Substitutions in a minibinder against an ANTAR domain-containing protein

The target is an ANTAR domain-containing protein from Pseudonocardiaceae.

Target sequence: MSRPGLSTLPPVPPETLVPGAVATEFVELARALLDATTVSEVLDRIVQAARAVVRGADMVSVTVRAPDGRFHTPVETDELATRLDGLQYDLDEGPCVEATRTPGPGLVGSSDLARGAEFPEWGPKAAEAGVRSVFAVGMFPDGAEPRLGALNFYSFSVAGLDGIDRDTAMLLAAHASTALAATEAHSAHAIKAAQLQEALRSRDVIGQAKGILMERRGITEDEAFDVLRVASQSLNVKLALVAETLASRRADL

Starting binder sequence: MKKEKFLKIIENFGSKDPEEVKEELKKFLKEDLGFDDDIIKKLSSGNLTSFFLTVLFIIYLKIR

The predicted pose of the binder on its target:
Amino acid sequence: MSRPGLSTLPPVPPETLVPGAVATEFVELARALLDATTVSEVLDRIVQAARAVVRGADMVSVTVRAPDGRFHTPVETDELATRLDGLQYDLDEGPCVEATRTPGPGLVGSSDLARGAEFPEWGPKAAEAGVRSVFAVGMFPDGAEPRLGALNFYSFSVAGLDGIDRDTAMLLAAHASTALAATEAHSAHAIKAAQLQEALRSRDVIGQAKGILMERRGITEDEAFDVLRVASQSLNVKLALVAETLASRRADL
Amino acid sequence: MKKEKFLKIIENFGSKDPEEVKEELKKFLKEDLGFDDDIIKKLSSGNLTSFFLTVLFIIYLKIR
């Protein structure tokens, strides 16, 4: 995105499907995920891919909630994001913290951090550092609240993330969630097999995903349900198996 | 094999026409993962980015 606020410059046209500059990050993400590298490397590839593919995202970070309840930022595209994340943790206020506590898909944001009411303490401070808008996605799987963490998008432009492709953001957060669920640090308090199986069987989760598909894909309710049912049932079985496997490996420690 | 075939499809992601990549991913879902045409049509109805991430997620779960 061009620098906003230059009144003599025309707006940059939207680009919907441009494979060029983002392709390297997608290849590297796929290799990291499929070659079983470290969780830290996978998360790093996720934040780099997210910045490259999500229009308006100038910086991206991951928030992780540790077993003791404290928040950390293990990966980021820019040190400024880590600094602003840390300020949220100190204030116990902000999009990253709130996304770990928000029900449903865990979507939290502000179009104007300087003027919005969403984050009255953190927002103005982030705006002083040049960050004007934000969007955060809570991570799955989580059978209880708060969630394991959040995928955080920061923009230097007012309303810079209002047009974010929520499906893409949620899919990136799902990849991050799966990578985090494999760590020993999160097996102790974040995921139990029964909680994961119950969350996957919840009609509320299916209903929310169905609504997103109908709105984004332009398909009927019955068509959205069939797509979610087939992919979700196959993915649900494999997600439950992954969660059960991870739970049993943690028990062996 | 299926992992290597998927990686082959995406190695030239930036140098190929997005519609060519999308068709290769659809073919992969049908021929290598056994999805029906009706389901592939629904999964691929969005932009290439979300479709790629969906296919990657399916493969990740199948391998692991």

Every structure and every effect on binding described here is predicted by computation, not measured.

The first mutant, P18A/L56I, scores below the starting design. In the binder's fourth helix, Leu56 rests against target Leu29, Ala30, Leu33, Leu34 and His175, whereas isoleucine, which branches closer to the backbone, reaches only Ala30 and His175. In the binder's second helix, Ala18 gains contact with target Glu15 and Thr16, including a backbone hydrogen bond to the latter. Either substitution could be responsible for the decline.

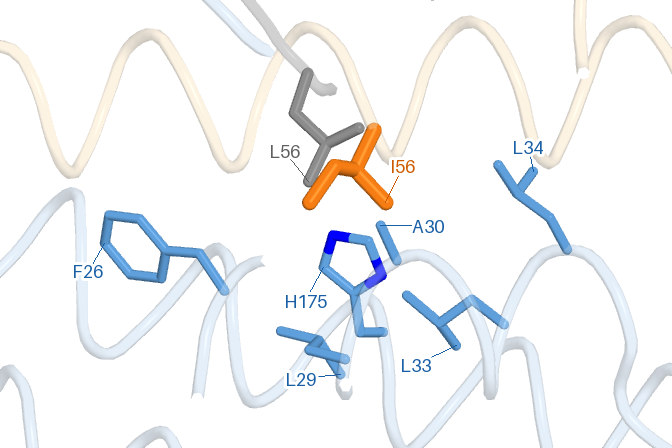
L56I is shown with the old side chain in gray, the new in orange, and target residues including Leu29, Ala30, Leu33, Leu34 and His175 in blue. In every panel, a dashed line is a polar contact in that particular model; the discussion ignores those that don't recur across predictions.

K3T/I10G ranks worse than the starting design. In the binder's first helix, Lys3 forms a salt bridge with target Asp35 and a hydrogen bond to the backbone of target Leu34, and the short, neutral threonine makes neither. Glycine gives up most of binder Ile10's contact with target Val27. The binder shifts, suggesting that these side chains help hold the helix in place.

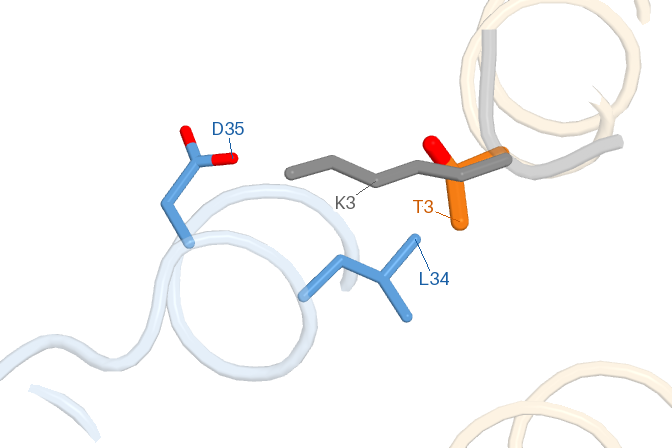
K3T is shown beside target Leu34 and Asp35.

K16P/I58T is predicted to be severely damaging. Neither binder Lys16, in a loop, nor Ile58, in the fourth helix, contacts the target consistently in the starting design, yet the mutant cannot be placed reliably. Lost contacts do not explain this, though a stiffer loop or a more polar helix might disturb the binder's fold.

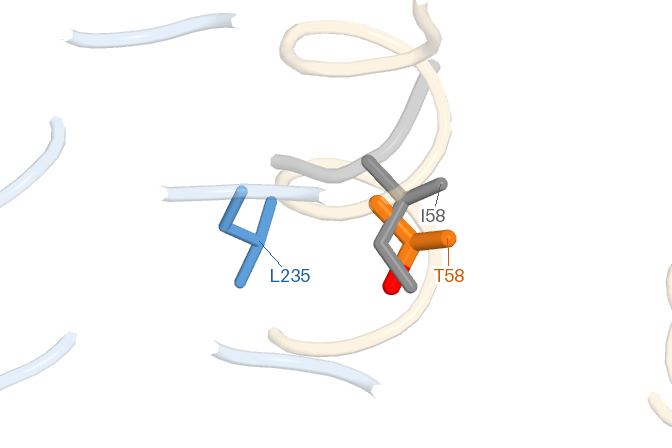
I58T is overlaid on the earlier design's pose near target Leu235.

The predicted effect of L61K/I63V is negative. In the binder's fourth helix, Leu61 only grazes target Val242, while lysine grazes target Asp142 and Thr178 in a shifted pose. Binder position 63 stays marginally in touch with target Leu34. Such faint contacts offer no clear explanation.

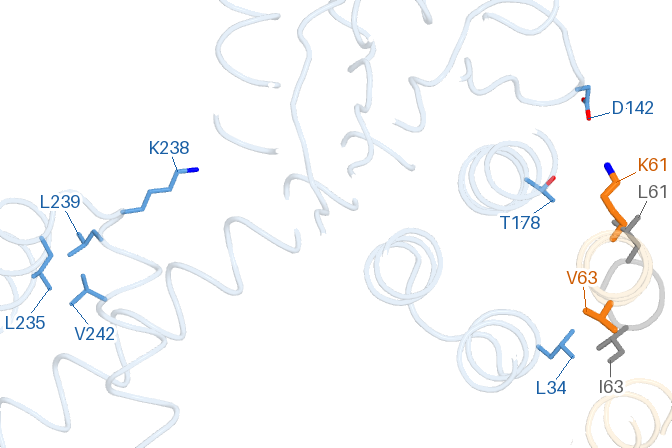
L61K/I63V is shown with target residues including Leu34, Asp142, Thr178 and Val242.

F57H/L61G scores far below the starting design. Binder Phe57 lies against target Ala174, His175 and Leu239, but the mutant has no dependable pose. A smaller, more polar ring may suit this largely nonpolar patch poorly, and glycine may loosen the fourth helix.

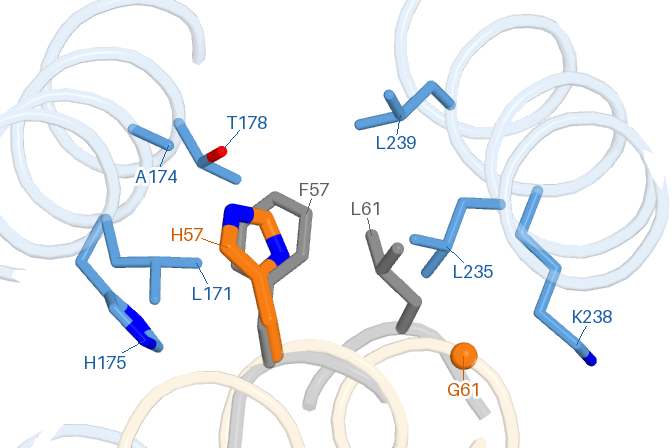
F57H/L61G is overlaid on the earlier design's pose near target Ala174, His175, Thr178 and Leu239.

K42Y/G46W is inferior by the score. Binder Lys42, in the third helix, and Gly46, in the following loop, have no regular target partners at this stage. The tyrosine meets target Phe225 and the tryptophan meets target Arg229, but the binder also moves. Added contacts need not improve a design, perhaps because accommodating them alters the fit elsewhere.

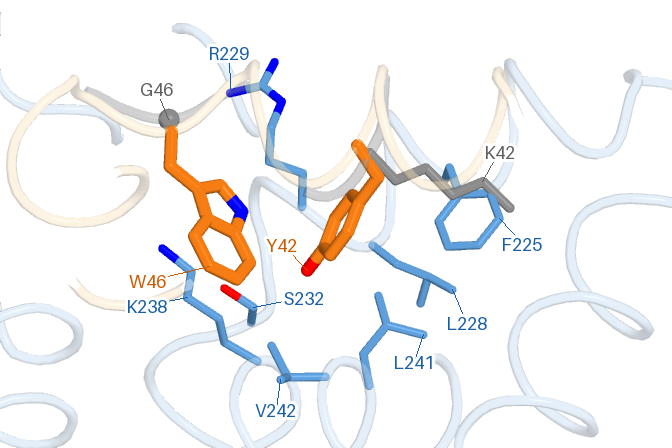
K42Y/G46W is shown near target Phe225 and Arg229, with the old binder overlaid on the new pose.

L43I/F57Y is predicted to be tolerated, ranking level with the starting design. In a shifted pose, binder Ile43 gains contact with target Lys238. Binder Tyr57 keeps the phenylalanine's partners and adds a hydrogen bond to target Thr178. These additions bring no net gain, and the starting design remains the best design so far.

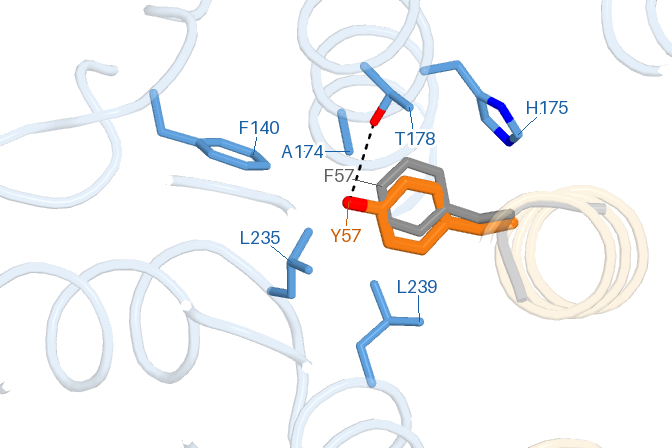
F57Y is shown near target Ala174, His175, Thr178 and Leu239, with the old binder overlaid on the new pose.

With L7V/L48A, the design ranks worse. Binder Leu7 leans on target Leu34, which the shorter valine only brushes. As the pose changes, binder Phe6 also leaves target Leu34 and binder Phe13 leaves target Ala23. Looser packing of the first helix is a plausible cause, although binder position 48 could matter despite having no consistent target contact.

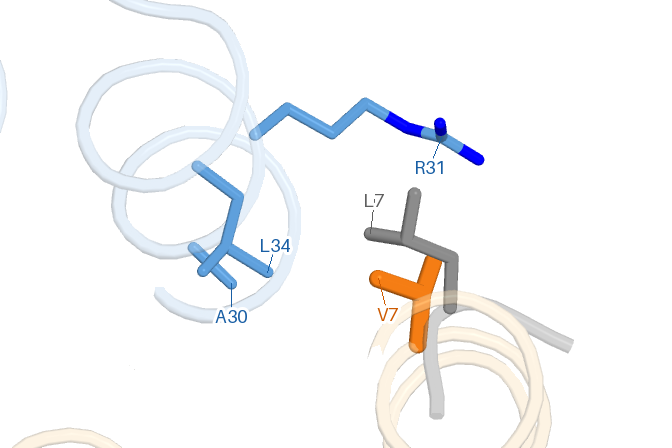
L7V is shown beside target Ala30, Arg31 and Leu34.

I59F/R64Q scores far above the starting design. In the fourth helix, binder Phe59 sits against target Leu34 just as isoleucine does, and binder position 64 has no lasting target contact before or after. The contacts therefore leave the gain unexplained; the ring may cover the leucine better, or removing the terminal arginine's charge may help. Both substitutions are carried forward in the best design so far.

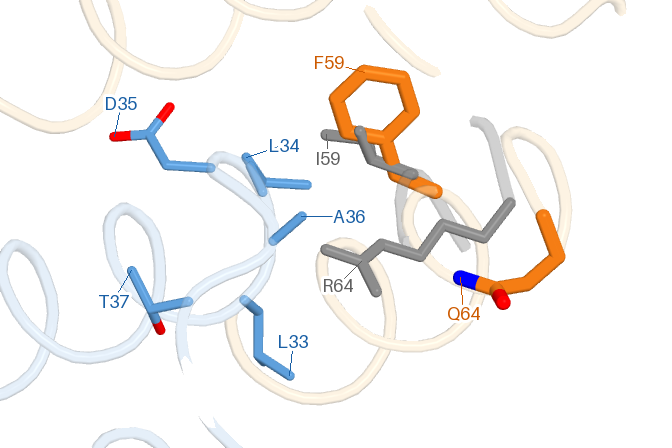
I59F/R64Q is shown with target Leu33, Leu34, Asp35, Ala36 and Thr37.

Against this new background, L53S/Y60L has a strongly negative predicted effect. Binder Leu53 nestles among target Thr168, Leu171 and Leu172, and binder Tyr60 meets target Leu33 and Thr178. No trustworthy pose emerges for the mutant. A small polar serine probably cannot replace leucine on that hydrophobic patch, though its effect is not isolated.

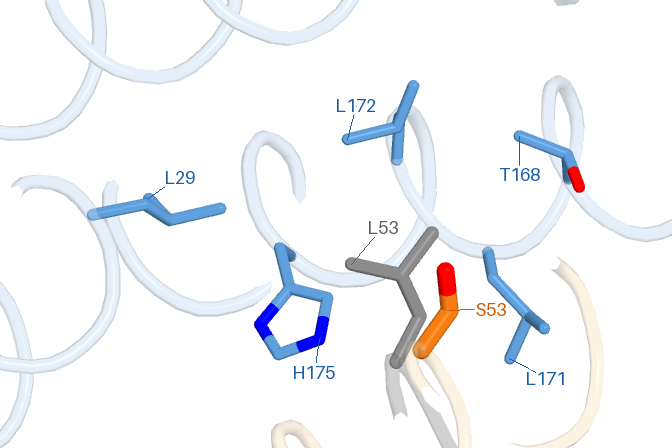
L53S is overlaid on the earlier design's pose among target Thr168, Leu171, Leu172 and His175.

F13Y/L53A ranks far worse than the best design so far. Binder Phe13 contacts target Ala23 and Phe26, nonpolar partners that may not welcome a hydroxyl, and the mutant's placement is uncertain. Both mutants that shorten binder Leu53 fare very badly, which suggests a need for hydrophobic bulk there, although each carries a second substitution.

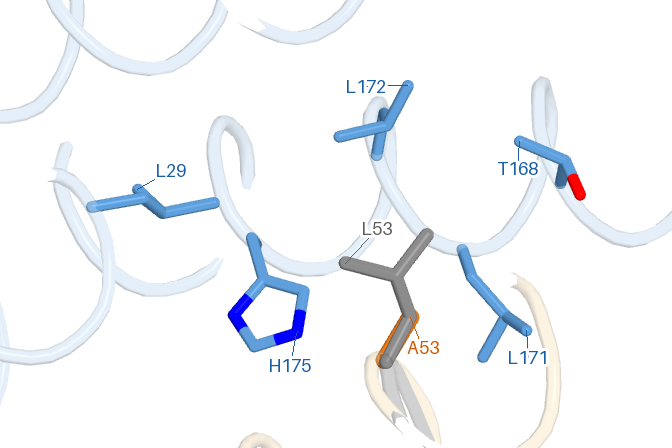
L53A is overlaid on the earlier design's pose among target Thr168, Leu171, Leu172 and His175.

P18R/F57W is predicted to be damaging. Binder Pro18 touches target Glu15 and Leu17, whereas arginine lies along target Thr16, Leu17 and Val18, and binder Leu48 loses its backbone hydrogen bond to target Glu15. Binder Trp57 adds contact with target Leu239 and a hydrogen bond to target Thr178. The cost may come from removing the proline or fitting the larger ring.

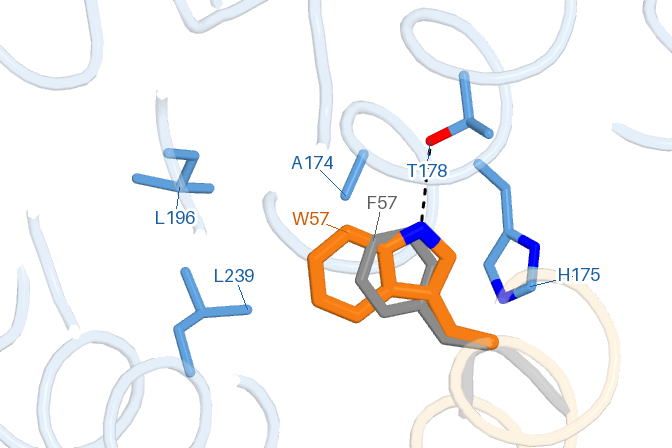
F57W is shown near target Ala174, His175, Thr178 and Leu239, with the old binder overlaid on the new pose.

L48R/Y60F scores below the best design so far. Binder Phe60 retains the tyrosine's contacts with target Leu33 and Thr178. Binder Arg48, however, lacks the backbone hydrogen bond to target Glu15 and only skims target Thr16. Together with the earlier L48A mutant, this hints that leucine helps seat the start of the fourth helix.

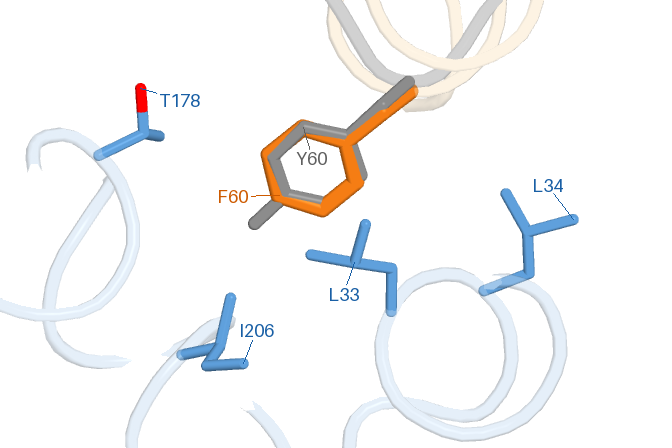
Y60F is shown near target Leu33, Leu34 and Thr178, with the old binder overlaid on the new pose.

For E19I/L61M, the predicted effect is neutral. Replacing binder Glu19 removes a negative charge near target Glu15 without creating a stable contact, and binder Met61, nonpolar like leucine, stays at the fringe of target Thr178. Relieving the apparent repulsion brings no evident benefit in this pairing, and neither substitution is kept.

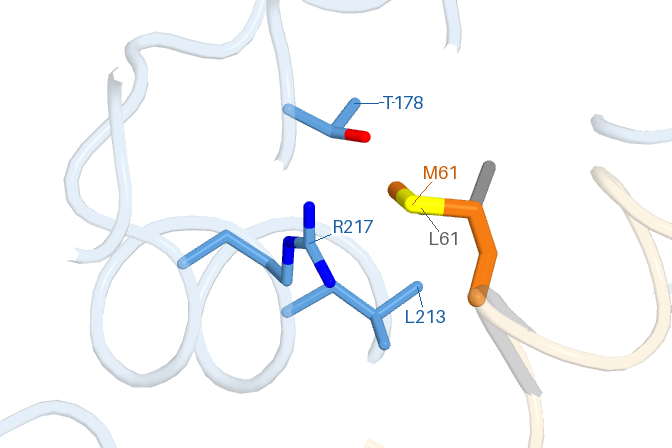
L61M is shown near target Thr178, Leu213 and Arg217, with the old binder overlaid on the new pose.

L7I/Y60V is superior by the score. Binder Ile7 keeps target Ala30 and trades target Leu34 for Arg31, while binder Val60 keeps target Leu33 but releases Thr178. Elsewhere, binder Glu11 regains a salt bridge with target Arg31, and binder Ile63 settles against target Leu34. The benefit may thus come indirectly, through neighbors. Both substitutions join I59F/R64Q in the best design so far.

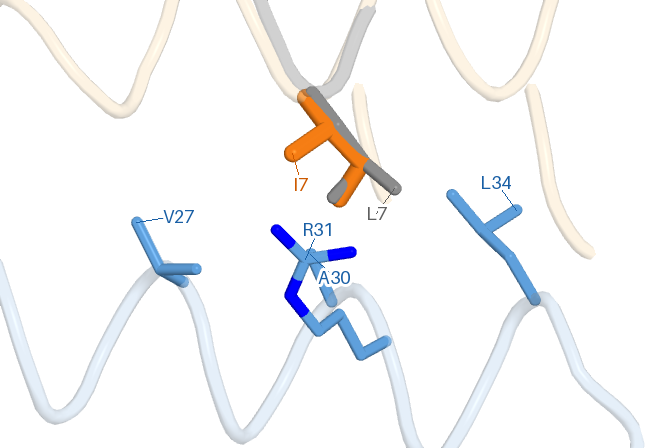
L7I is shown near target Val27, Ala30, Arg31 and Leu34, with the old binder overlaid on the new pose.

L56M/K62M ranks worse than this updated design. Binder Met56 keeps the leucine's partners except target Leu34. Binder Met62 removes a positive charge near target Arg249 and meets target Leu246. Farther away, binder Pro18 loses target Leu17 and binder Leu48 loses its hydrogen bond to target Glu15, so the cost may be spread across the interface.

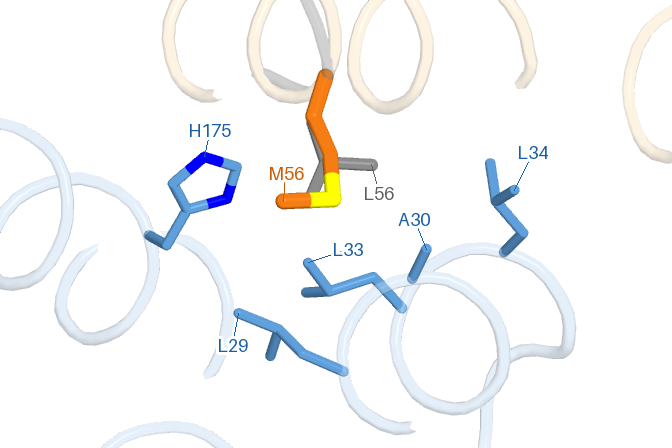
L56M is shown among target Leu29, Ala30, Leu33, Leu34 and His175.

E11M/D17Y is far inferior by the score. In the first helix, binder Met11 touches target Val27 but cannot reproduce the glutamate's salt bridge to target Arg31. Binder Tyr17, in a loop, spreads over target Glu15, Thr16 and Leu17, the pose moves, and binder Leu48 loses its hydrogen bond. The lost charge pair, the bulkier loop or both may be responsible.

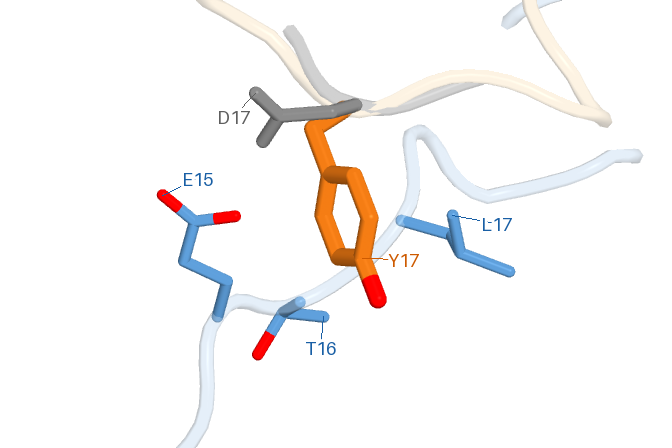
D17Y is shown near target Glu15, Thr16 and Leu17, with the old binder overlaid on the new pose.

I10A/L56Q scores about level with the best design so far and is not carried forward. Binder Ala10 still reaches target Val27. Binder Gln56 loses target Leu29 and Leu34 but hydrogen-bonds to target His175. In the shifted pose, binder Ile7 picks up target Leu34 and binder Leu53 picks up target Phe26, so the gains may offset the losses.

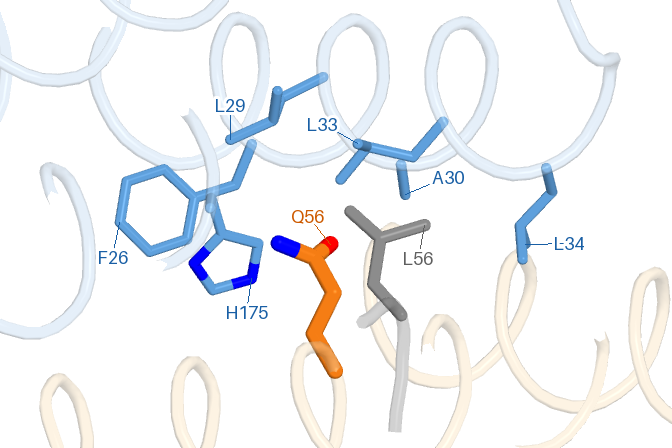
L56Q is shown among target Phe26, Leu29, Ala30, Leu33, Leu34 and His175.

The best design overall carries L7I/I59F/Y60V/R64Q. It ranks far better than the start, and its interface is predicted with confidence.

Final binder sequence: MKKEKFIKIIENFGSKDPEEVKEELKKFLKEDLGFDDDIIKKLSSGNLTSFFLTVLFIFVLKIQ

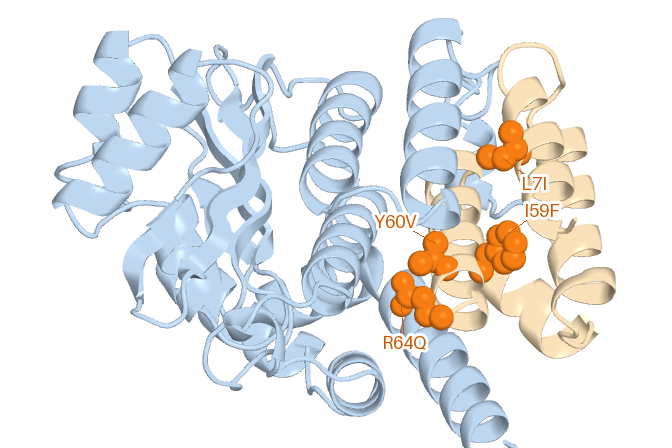
The final complex is shown with the target in pale blue, the binder in pale orange and the side chains of L7I/I59F/Y60V/R64Q as orange spheres.

Against this target, the predictions favor a binder whose fourth helix presents a hydrophobic face. Leucine at binder position 53 covers target Thr168, Leu171 and Leu172, and phenylalanine at 57 lies on target Ala174 and His175, with tyrosine tolerated. Leucine suits binder position 56, where glutamine bonded to target His175 also appears acceptable. Binder Phe59 and Val60 cover target Leu34 and Leu33, although their predicted benefits are seen only together with Gln64 and Ile7, respectively.

Along the binder's first helix, the predictions favor Lys3 by target Leu34, isoleucine at 7, a nonpolar side chain at 10, Phe13 on target Phe26, and Glu11 paired with target Arg31. They also favor keeping binder Pro18 and Leu48 beside the target loop around Glu15, and leucine or methionine at binder position 61. As far as paired substitutions can show, the binder changes to avoid are small side chains at 53, histidine or tryptophan at 57, glycine within the helices, K16P combined with I58T, and bulky aromatics added to the loops.